# Side-chain swaps in a minibinder against mycobacterial LppJ

The site on LppJ, a lipoprotein from Mycobacterium, poses a problem of mixed chemistry. Aromatic and aliphatic side chains lie among acids and bases, spread over strands, loops and a stretch of helix. A binder has to cover the nonpolar surface without stranding charged groups away from water. All structures and binding effects described here are computed, not measured.

The target sequence, which may be one domain of the protein: MTPDQSKAQVISAARDVVTTLALKGASANFSRDSCNDQGEAPFRGRVVIAYDHAPTLEASQAEVQQMIAMLKQHGWGAPGDFRTHAPAVSKQGVTAVFDVYSPVQNSGGSISLYGECRDVTTKQNTVPEQVPADQLS

The starting binder, 73 residues long: SLERRRRLSPREIRRLVRTVEEFFSGKERRRILRKLFRMARRQAEARDPAARHELKKGVRAFVAQEVEEALRR

The binder's third helix supplies most of the interface, joined by the loop before it, the second helix and a loop near the N-terminus. Each design is made from the reference, meaning the best design so far, and compared with it. The starting binder is the first reference.

## Design 1: A50Q

Predicted binding to the target after A50Q is sharply reduced. The binder's Ala50, early in the third helix, nestles against target Arg44, Phe82 and Tyr114. With glutamine there, the binder cannot be placed reliably. The likely reason is that a space suited to a methyl group has little room for a long polar side chain. Ala50 stays.

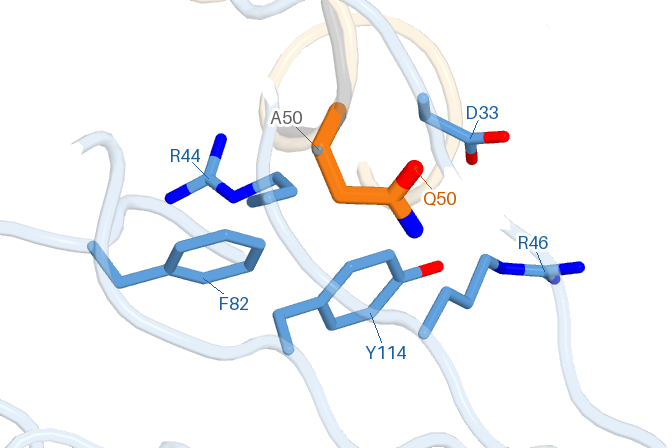
A50Q laid onto the reference pose, with the old side chain gray, the new one orange, and target residues including Arg44, Phe82 and Tyr114 blue. Dashes in these pictures mark polar contacts in a single prediction; the description keeps to bonds found in a majority of the models.

## Design 2: E54L

E54L is expected to yield a much looser binder. One turn along the same helix, Glu54 lies against target Phe82, Val97 and Tyr114, and hydrogen bonds to the tyrosine. Leucine might seem suited to these neighbours, yet the variant has no dependable pose. Losing the hydrogen bond and adding a branch may both contribute. The swap is dropped.

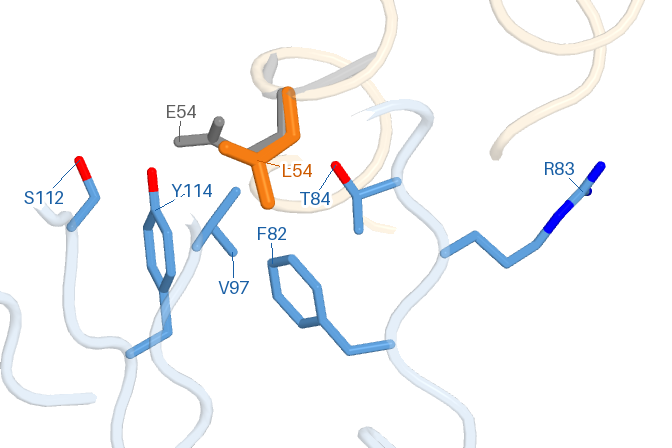
E54L overlaid on the reference pose beside target Phe82, Val97 and Tyr114.

## Design 3: Q65N

In the computation, Q65N is predicted to weaken binding greatly. Gln65, late in the binder's third helix, rests on target Leu57. Asparagine keeps the amide but is one methylene shorter, and the binding mode becomes uncertain. Reach may matter, although this contact hardly explains so large a loss. Glutamine remains.

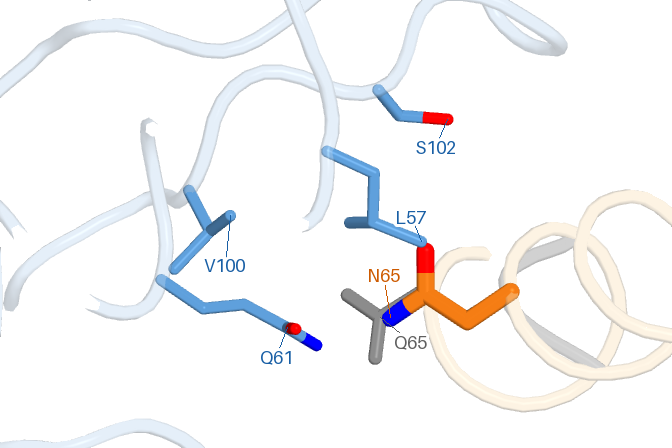
Q65N on the reference pose, near target Leu57 and Gln61.

## Design 4: L55H, R60L and Q65F

The variant with L55H, R60L and Q65F shows a large loss in computed affinity. All three lie in the third helix, where Leu55 meets target Arg83, Thr84 and His85, Arg60 grazes target Gln105, and Gln65 meets target Leu57. No convincing complex forms in the model, and the loss cannot be assigned to one swap. None is kept.

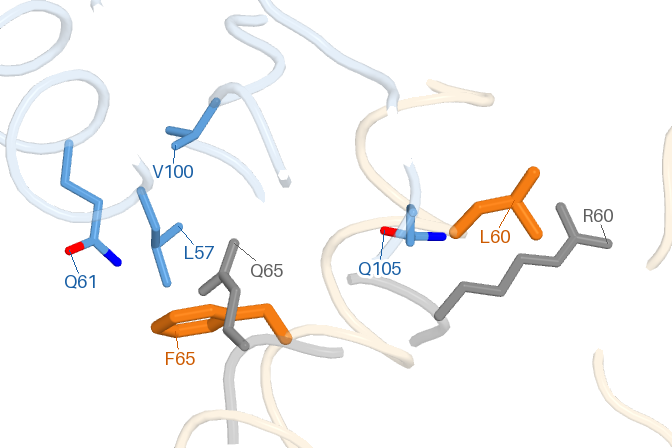
Q65F and R60L superposed on the reference pose, with target Leu57, Gln61 and Gln105.

## Design 5: L55T

After L55T, modelled binding falls steeply. The binder's Leu55 covers the target loop from Arg83 to His85, whereas the threonine variant has no settled position on the target. Threonine is shorter, more polar and less comfortable in a helix, so it probably cannot offer the loop the same nonpolar surface. The reference stands.

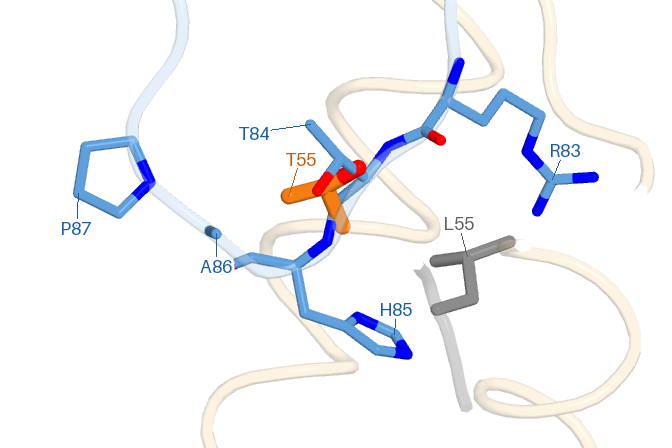
L55T laid onto the reference pose along target Arg83 to Pro87.

## Design 6: E68V

E68V yields a binder predicted to be about equivalent to the reference. Near the end of the third helix, Glu68 touches target Leu57, Pro103 and Val104. Valine keeps the leucine and valine contacts and gives up the proline. This suggests that the acid is dispensable in this background, but with no gain the reference keeps Glu68.

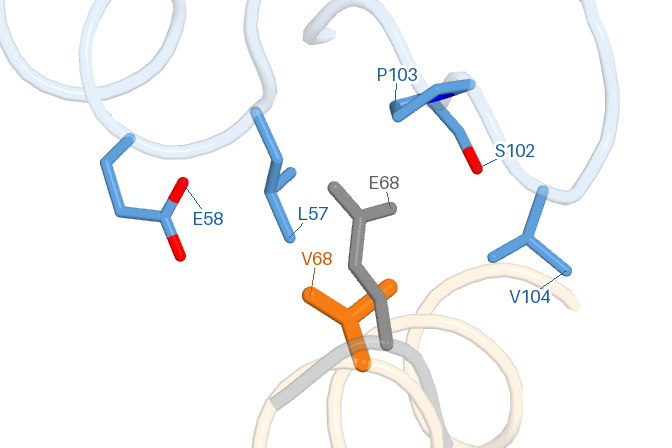
E68V beside target Leu57, Pro103 and Val104.

## Design 7: E54V

E54V is predicted to weaken binding severely. Valine cannot reproduce the hydrogen bond from the binder's Glu54 to target Tyr114, and may be too short to cover target Phe82 and Val97. As with leucine, no trustworthy pose emerges, which suggests that nonpolar surface alone is insufficient here. Glu54 stays.

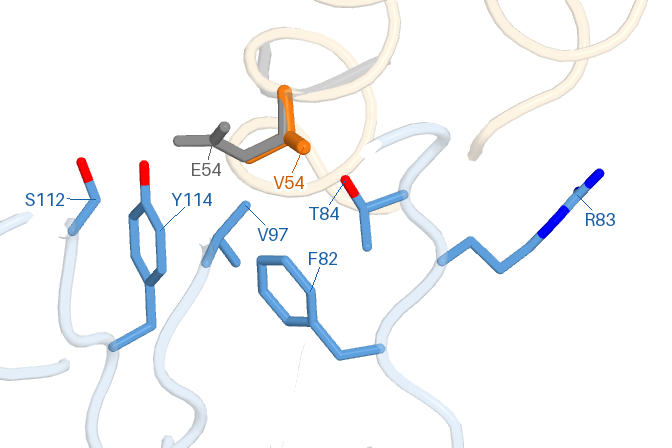
E54V overlaid on the reference pose, with target Phe82, Val97 and Tyr114.

## Design 8: R5Y

Variant R5Y shows a large gain in predicted affinity. In the binder's N-terminal loop, Arg5 leans on target Asp37 and hydrogen bonds to its backbone. Tyrosine instead lies against target Asp33 and hydrogen bonds to it. A stiff ring with a polar tip may seat this loop better than a flexible arginine does.

Elsewhere, binder Met39 loses a backbone hydrogen bond with target His85, while binder Lys57 no longer sits close to the like charge of target Arg46. This design becomes the reference.

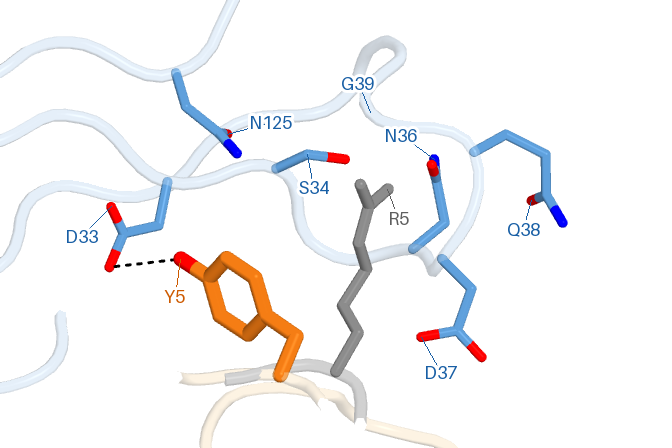
R5Y among target Asp33, Asn36 and Asp37.

## Design 9: D48W and E54W

Computed binding after D48W and E54W is greatly reduced. Asp48, in the loop before the binder's third helix, forms a salt bridge with target Arg44, and binder Glu54 bonds to target Tyr114. Two tryptophans remove both acids and add considerable bulk, leaving the pose unresolved. Either swap could be responsible, and both are discarded.

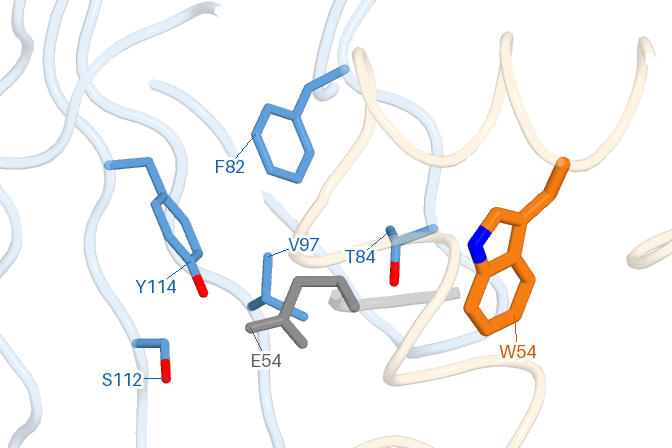
E54W on the reference pose, facing target Phe82, Val97 and Tyr114.

## Design 10: A51I and K57G

Applied together, A51I and K57G yield a far looser binder in the model. On the third helix, Ala51 sits against target Phe82 and Arg83, and Lys57 pairs with target Asp99. The variant cannot be positioned with confidence. Isoleucine may crowd the target loop, while glycine removes the salt bridge and may loosen the helix, but these effects are not separated. Neither swap is kept.

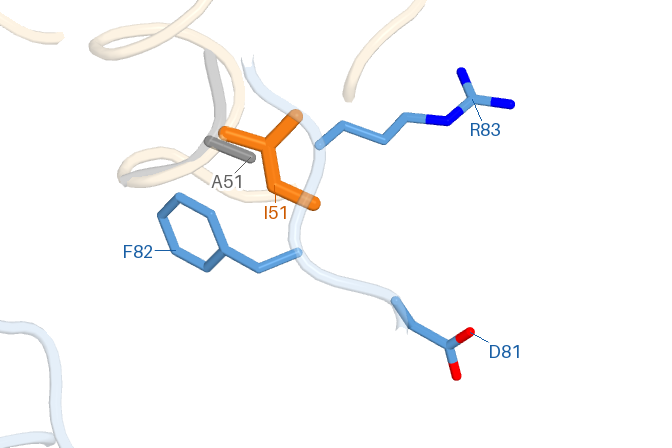
A51I superposed on the reference pose next to target Asp81, Phe82 and Arg83.

## Design 11: V59I

The computation predicts that V59I weakens binding greatly. Val59, midway along the binder's third helix, only brushes target His85, and isoleucine does the same. Binder Arg42 even gains contact with target Arg83. The contacts do not explain this result, and Val59 remains.

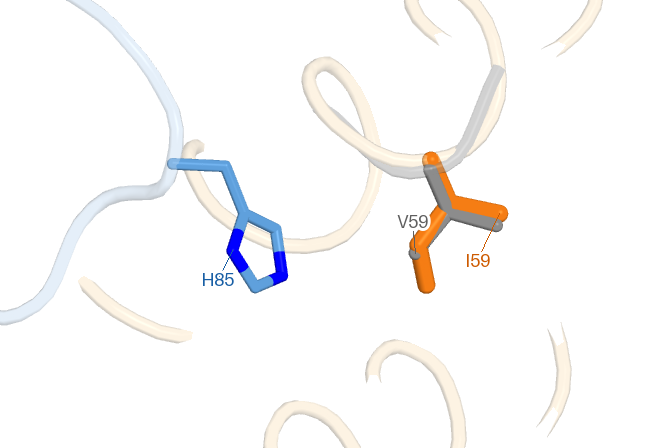
V59I beside target His85.

## Design 12: E45R, A50G and E54M

The variant carrying E45R, A50G and E54M suffers a large loss in predicted affinity. Glu45, on the binder's second helix, has no lasting target contact. Glycine at 50 removes the methyl that meets target Arg44, Phe82 and Tyr114, and methionine at 54 removes the carboxylate that bonds to that tyrosine. No reliable complex results. The two interface swaps are the likelier causes, though neither is isolated, and the reference is unchanged.

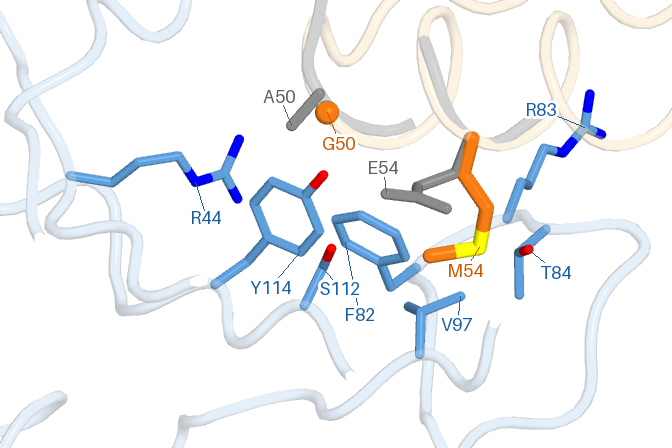
E54M and A50G laid onto the reference pose, with target Arg44, Phe82, Val97 and Tyr114.

## Design 13: Y5L and R42E

Predicted binding after Y5L and R42E is improved. On the binder's second helix, Arg42 touches target His85 but holds its positive charge near target Arg83. Glutamate removes that repulsion and hydrogen bonds to His85. Binder Leu5, meanwhile, gives up the tyrosine's bond to target Asp33 and only skims target Asn36 and Asp37.

Farther away, binder Glu68 gains a hydrogen bond to target Ser102, binder Lys57 again nears target Arg46, and binder Arg72 stops resting against target Glu58. The charge reversal is the more plausible source of the gain, but it is not tested alone. Both swaps enter the new reference.

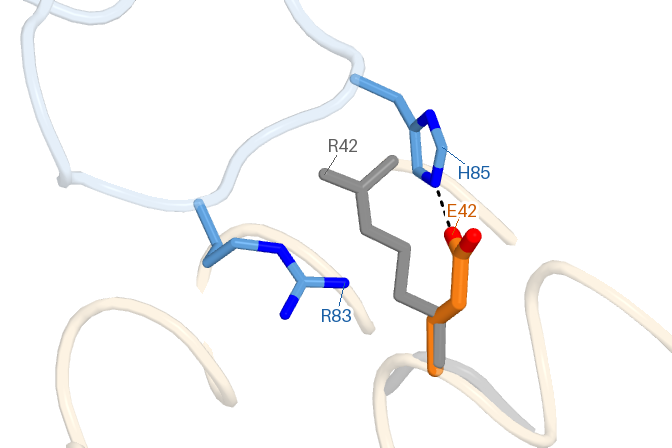
R42E with target Arg83 and His85.

## Design 14: L55K

L55K is expected to yield a much looser binder. The binder's Leu55 lies across target Arg83, Thr84 and His85, and with lysine there the binding mode is undefined. A positive charge near Arg83 is probably unwelcome. Together with the threonine result, this points to a need for nonpolar bulk, and leucine stays.

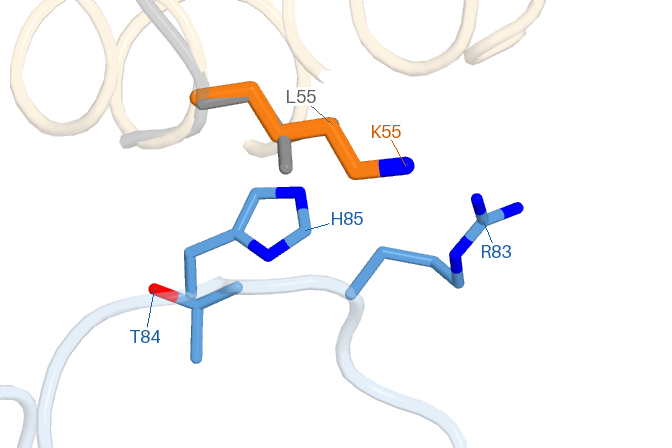
L55K overlaid on the reference pose against target Arg83, Thr84 and His85.

## Design 15: D48N, Q65R and V67I

Together, D48N, Q65R and V67I are predicted to weaken binding sharply. At binder position 48, the salt bridge to target Arg44 becomes a hydrogen bond from a neutral amide. In the third helix, Arg65 still meets target Leu57, and Ile67 makes a glancing contact with target Val104 where valine had no steady one.

Binder Arg4 also loses its contacts with target Asp33 and Arg46, although binder Leu2 and Glu3 pick up target Asn125 and Asp37, respectively. The lost salt bridges at positions 4 and 48 could account for the decline, but no single swap can be blamed. All three are dropped.

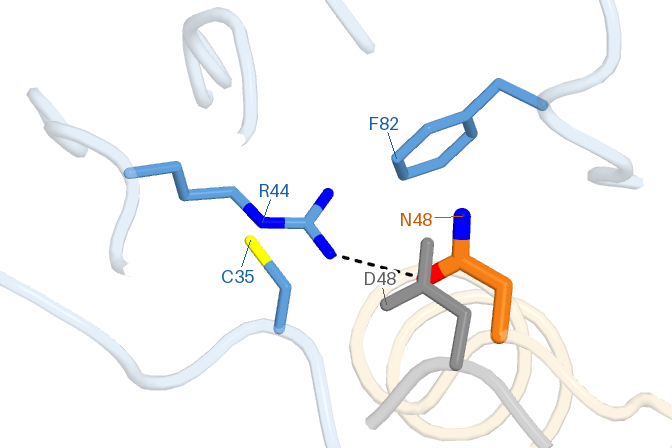
D48N near target Cys35, Arg44 and Phe82.

## Design 16: A64L and E68L

The variant with A64L and E68L shows a loss in computed affinity. Ala64, on the third helix, touches target Val104 and Gln105, whereas leucine reaches only Gln105. In this reference, binder Glu68 hydrogen bonds to target Ser102 and the backbone of Val104. Leu68 loses both bonds and merely grazes target Leu57.

Binder Gln65 moves from target Leu57 to a hydrogen bond with Gln61, and binder Arg7 gains a salt bridge to target Asp37. Since valine at 68 is tolerated in an earlier background, crowding at 64 may contribute to the poorer fit around target Val104. Neither swap is carried forward.

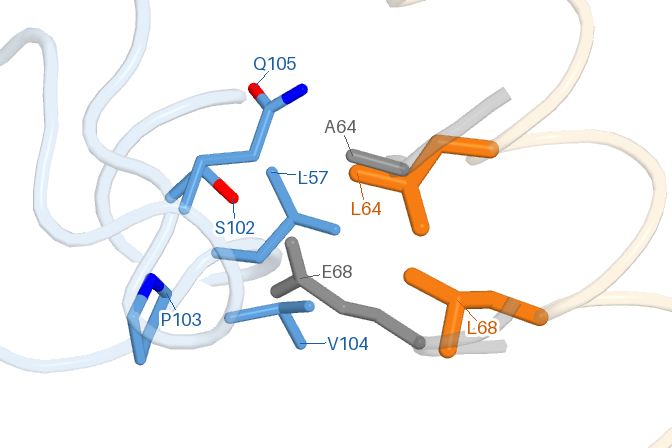
E68L and A64L beside target Leu57 and the loop from Ser102 to Gln105.

## Design 17: L5Y, E68Y and E69R

Modelled binding after L5Y, E68Y and E69R is improved. Binder Tyr5 regains its contact and hydrogen bond with target Asp33. Tyr68 gives up the glutamate's bonds to the target loop, but spreads across target Leu57, Glu58, Pro103 and Val104 and hydrogen bonds to Glu58. A ring with a hydroxyl plausibly suits this nonpolar patch with an acidic edge. Neighbouring binder position 69 has no persistent target contact before or after.

Binder Leu2 now reaches target Asp33 and Asn125, while binder Ala50, Lys57 and Gln65 draw away from target Arg44, Arg46 and Leu57, respectively. The credit belongs to the three swaps as a set, and this design becomes the reference.

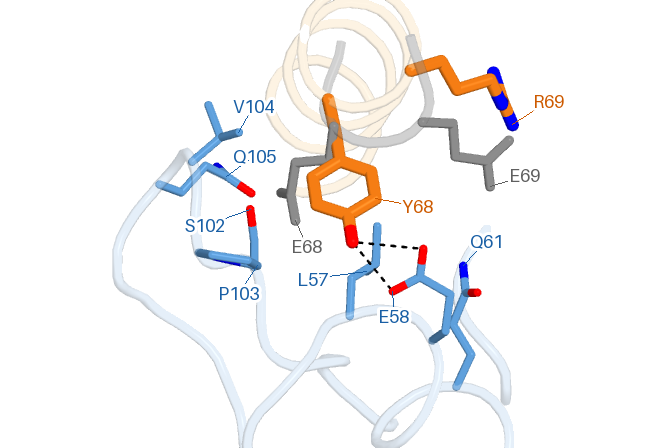
E68Y and E69R with target Leu57, Glu58, Pro103 and Val104.

## Design 18: A50D, E54H and K57H

A50D, E54H and K57H yield a binder predicted to be far looser. Binder Asp50 keeps the alanine's contacts and gains a salt bridge to target Arg44, but sits near the like charge of target Asp33. His54 preserves the glutamate's contacts, including the bond to target Tyr114. His57 replaces the salt bridge to target Asp99 with a hydrogen bond.

Binder Leu2 and Tyr5 no longer lie against target Asp33, although binder Arg7 pairs with target Asp37. Repulsion near Asp33 and a weaker link to Asp99 are both possible causes. The reference stands.

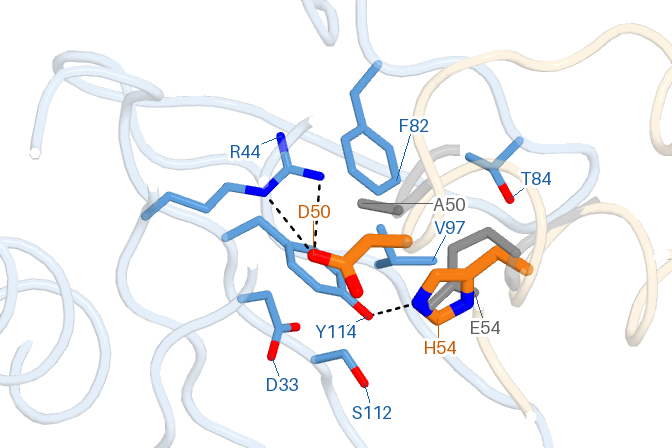
E54H and A50D among target Asp33, Arg44, Phe82 and Tyr114.

## Design 19: Y5F and L55N

Y5F with L55N is predicted to weaken binding greatly. Binder Phe5 lacks the hydroxyl that bonds to target Asp33, and Asn55 lacks the nonpolar surface that covers target Arg83 to His85. Neither holds a steady contact, the binder shifts on the target, and its Leu2 contacts and Arg4 salt bridge disappear. The other results at position 55 suggest that L55N could suffice, so the cost of Y5F remains unknown. Both are dropped.

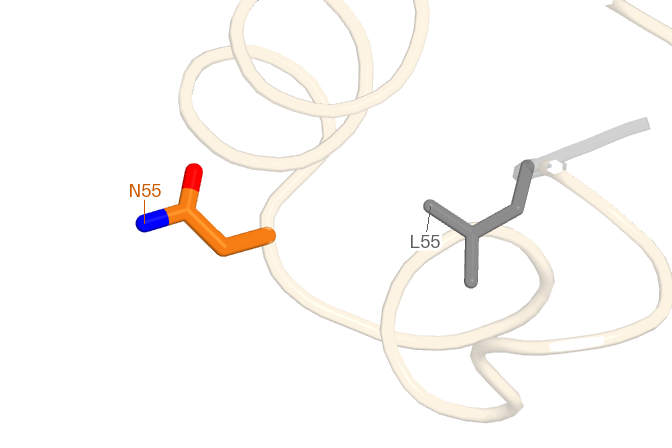
L55N with the old binder laid onto the new pose, where no target residue is near enough to be drawn.

## The final binder: R5Y, R42E, E68Y and E69R

Design 17 is the best overall. It is predicted to bind far better than the starting binder, and its interface is modelled with confidence.

Its sequence: SLERYRRLSPREIRRLVRTVEEFFSGKERRRILRKLFRMAREQAEARDPAARHELKKGVRAFVAQEVYRALRR

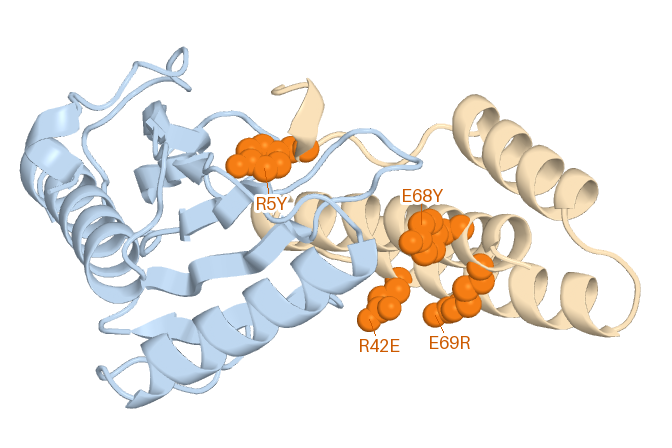
The whole final complex, with the target pale blue, the binder pale orange, and the side chains that differ from the start as orange spheres.

## What LppJ wants from a binder

The predictions favor a closely fitted helix against target Phe82, Tyr114 and the Arg83 to His85 loop. On the binder, that means a small alanine at 50, a hydrogen-bonding glutamate at 54 and a nonpolar leucine at 55. Every design that alters one of these fares far worse, and each position is supported by at least one single swap.

Around this centre, the predictions favor complementary charges. Binder Arg4, Asp48, Arg52, Lys57 and Arg72 pair with target Asp33, Arg44, Asp37, Asp99 and Glu58, respectively. In the final complex, binder Glu42 also forms a salt bridge with target Arg83 while bonding to His85. Support for these pairs comes from modelled contacts and combined swaps, so their separate worth is unknown.

At the edges, the predictions favor tyrosines that lie on the surface and bond to an acid: binder Tyr5 with target Asp33, and binder Tyr68 with target Glu58. Only the first has its benefit isolated, and only against arginine.

The predictions argue against a long polar side chain at binder position 50, purely nonpolar ones at 54, and polar or charged ones at 55. More tentatively, they discourage added bulk at 51 or 64, neutralizing 48 or 57, and placing like charges beside target Asp33 or Arg83. Even conservative swaps deserve checking, since Q65N and V59I each bring a large predicted loss that the contacts do little to explain.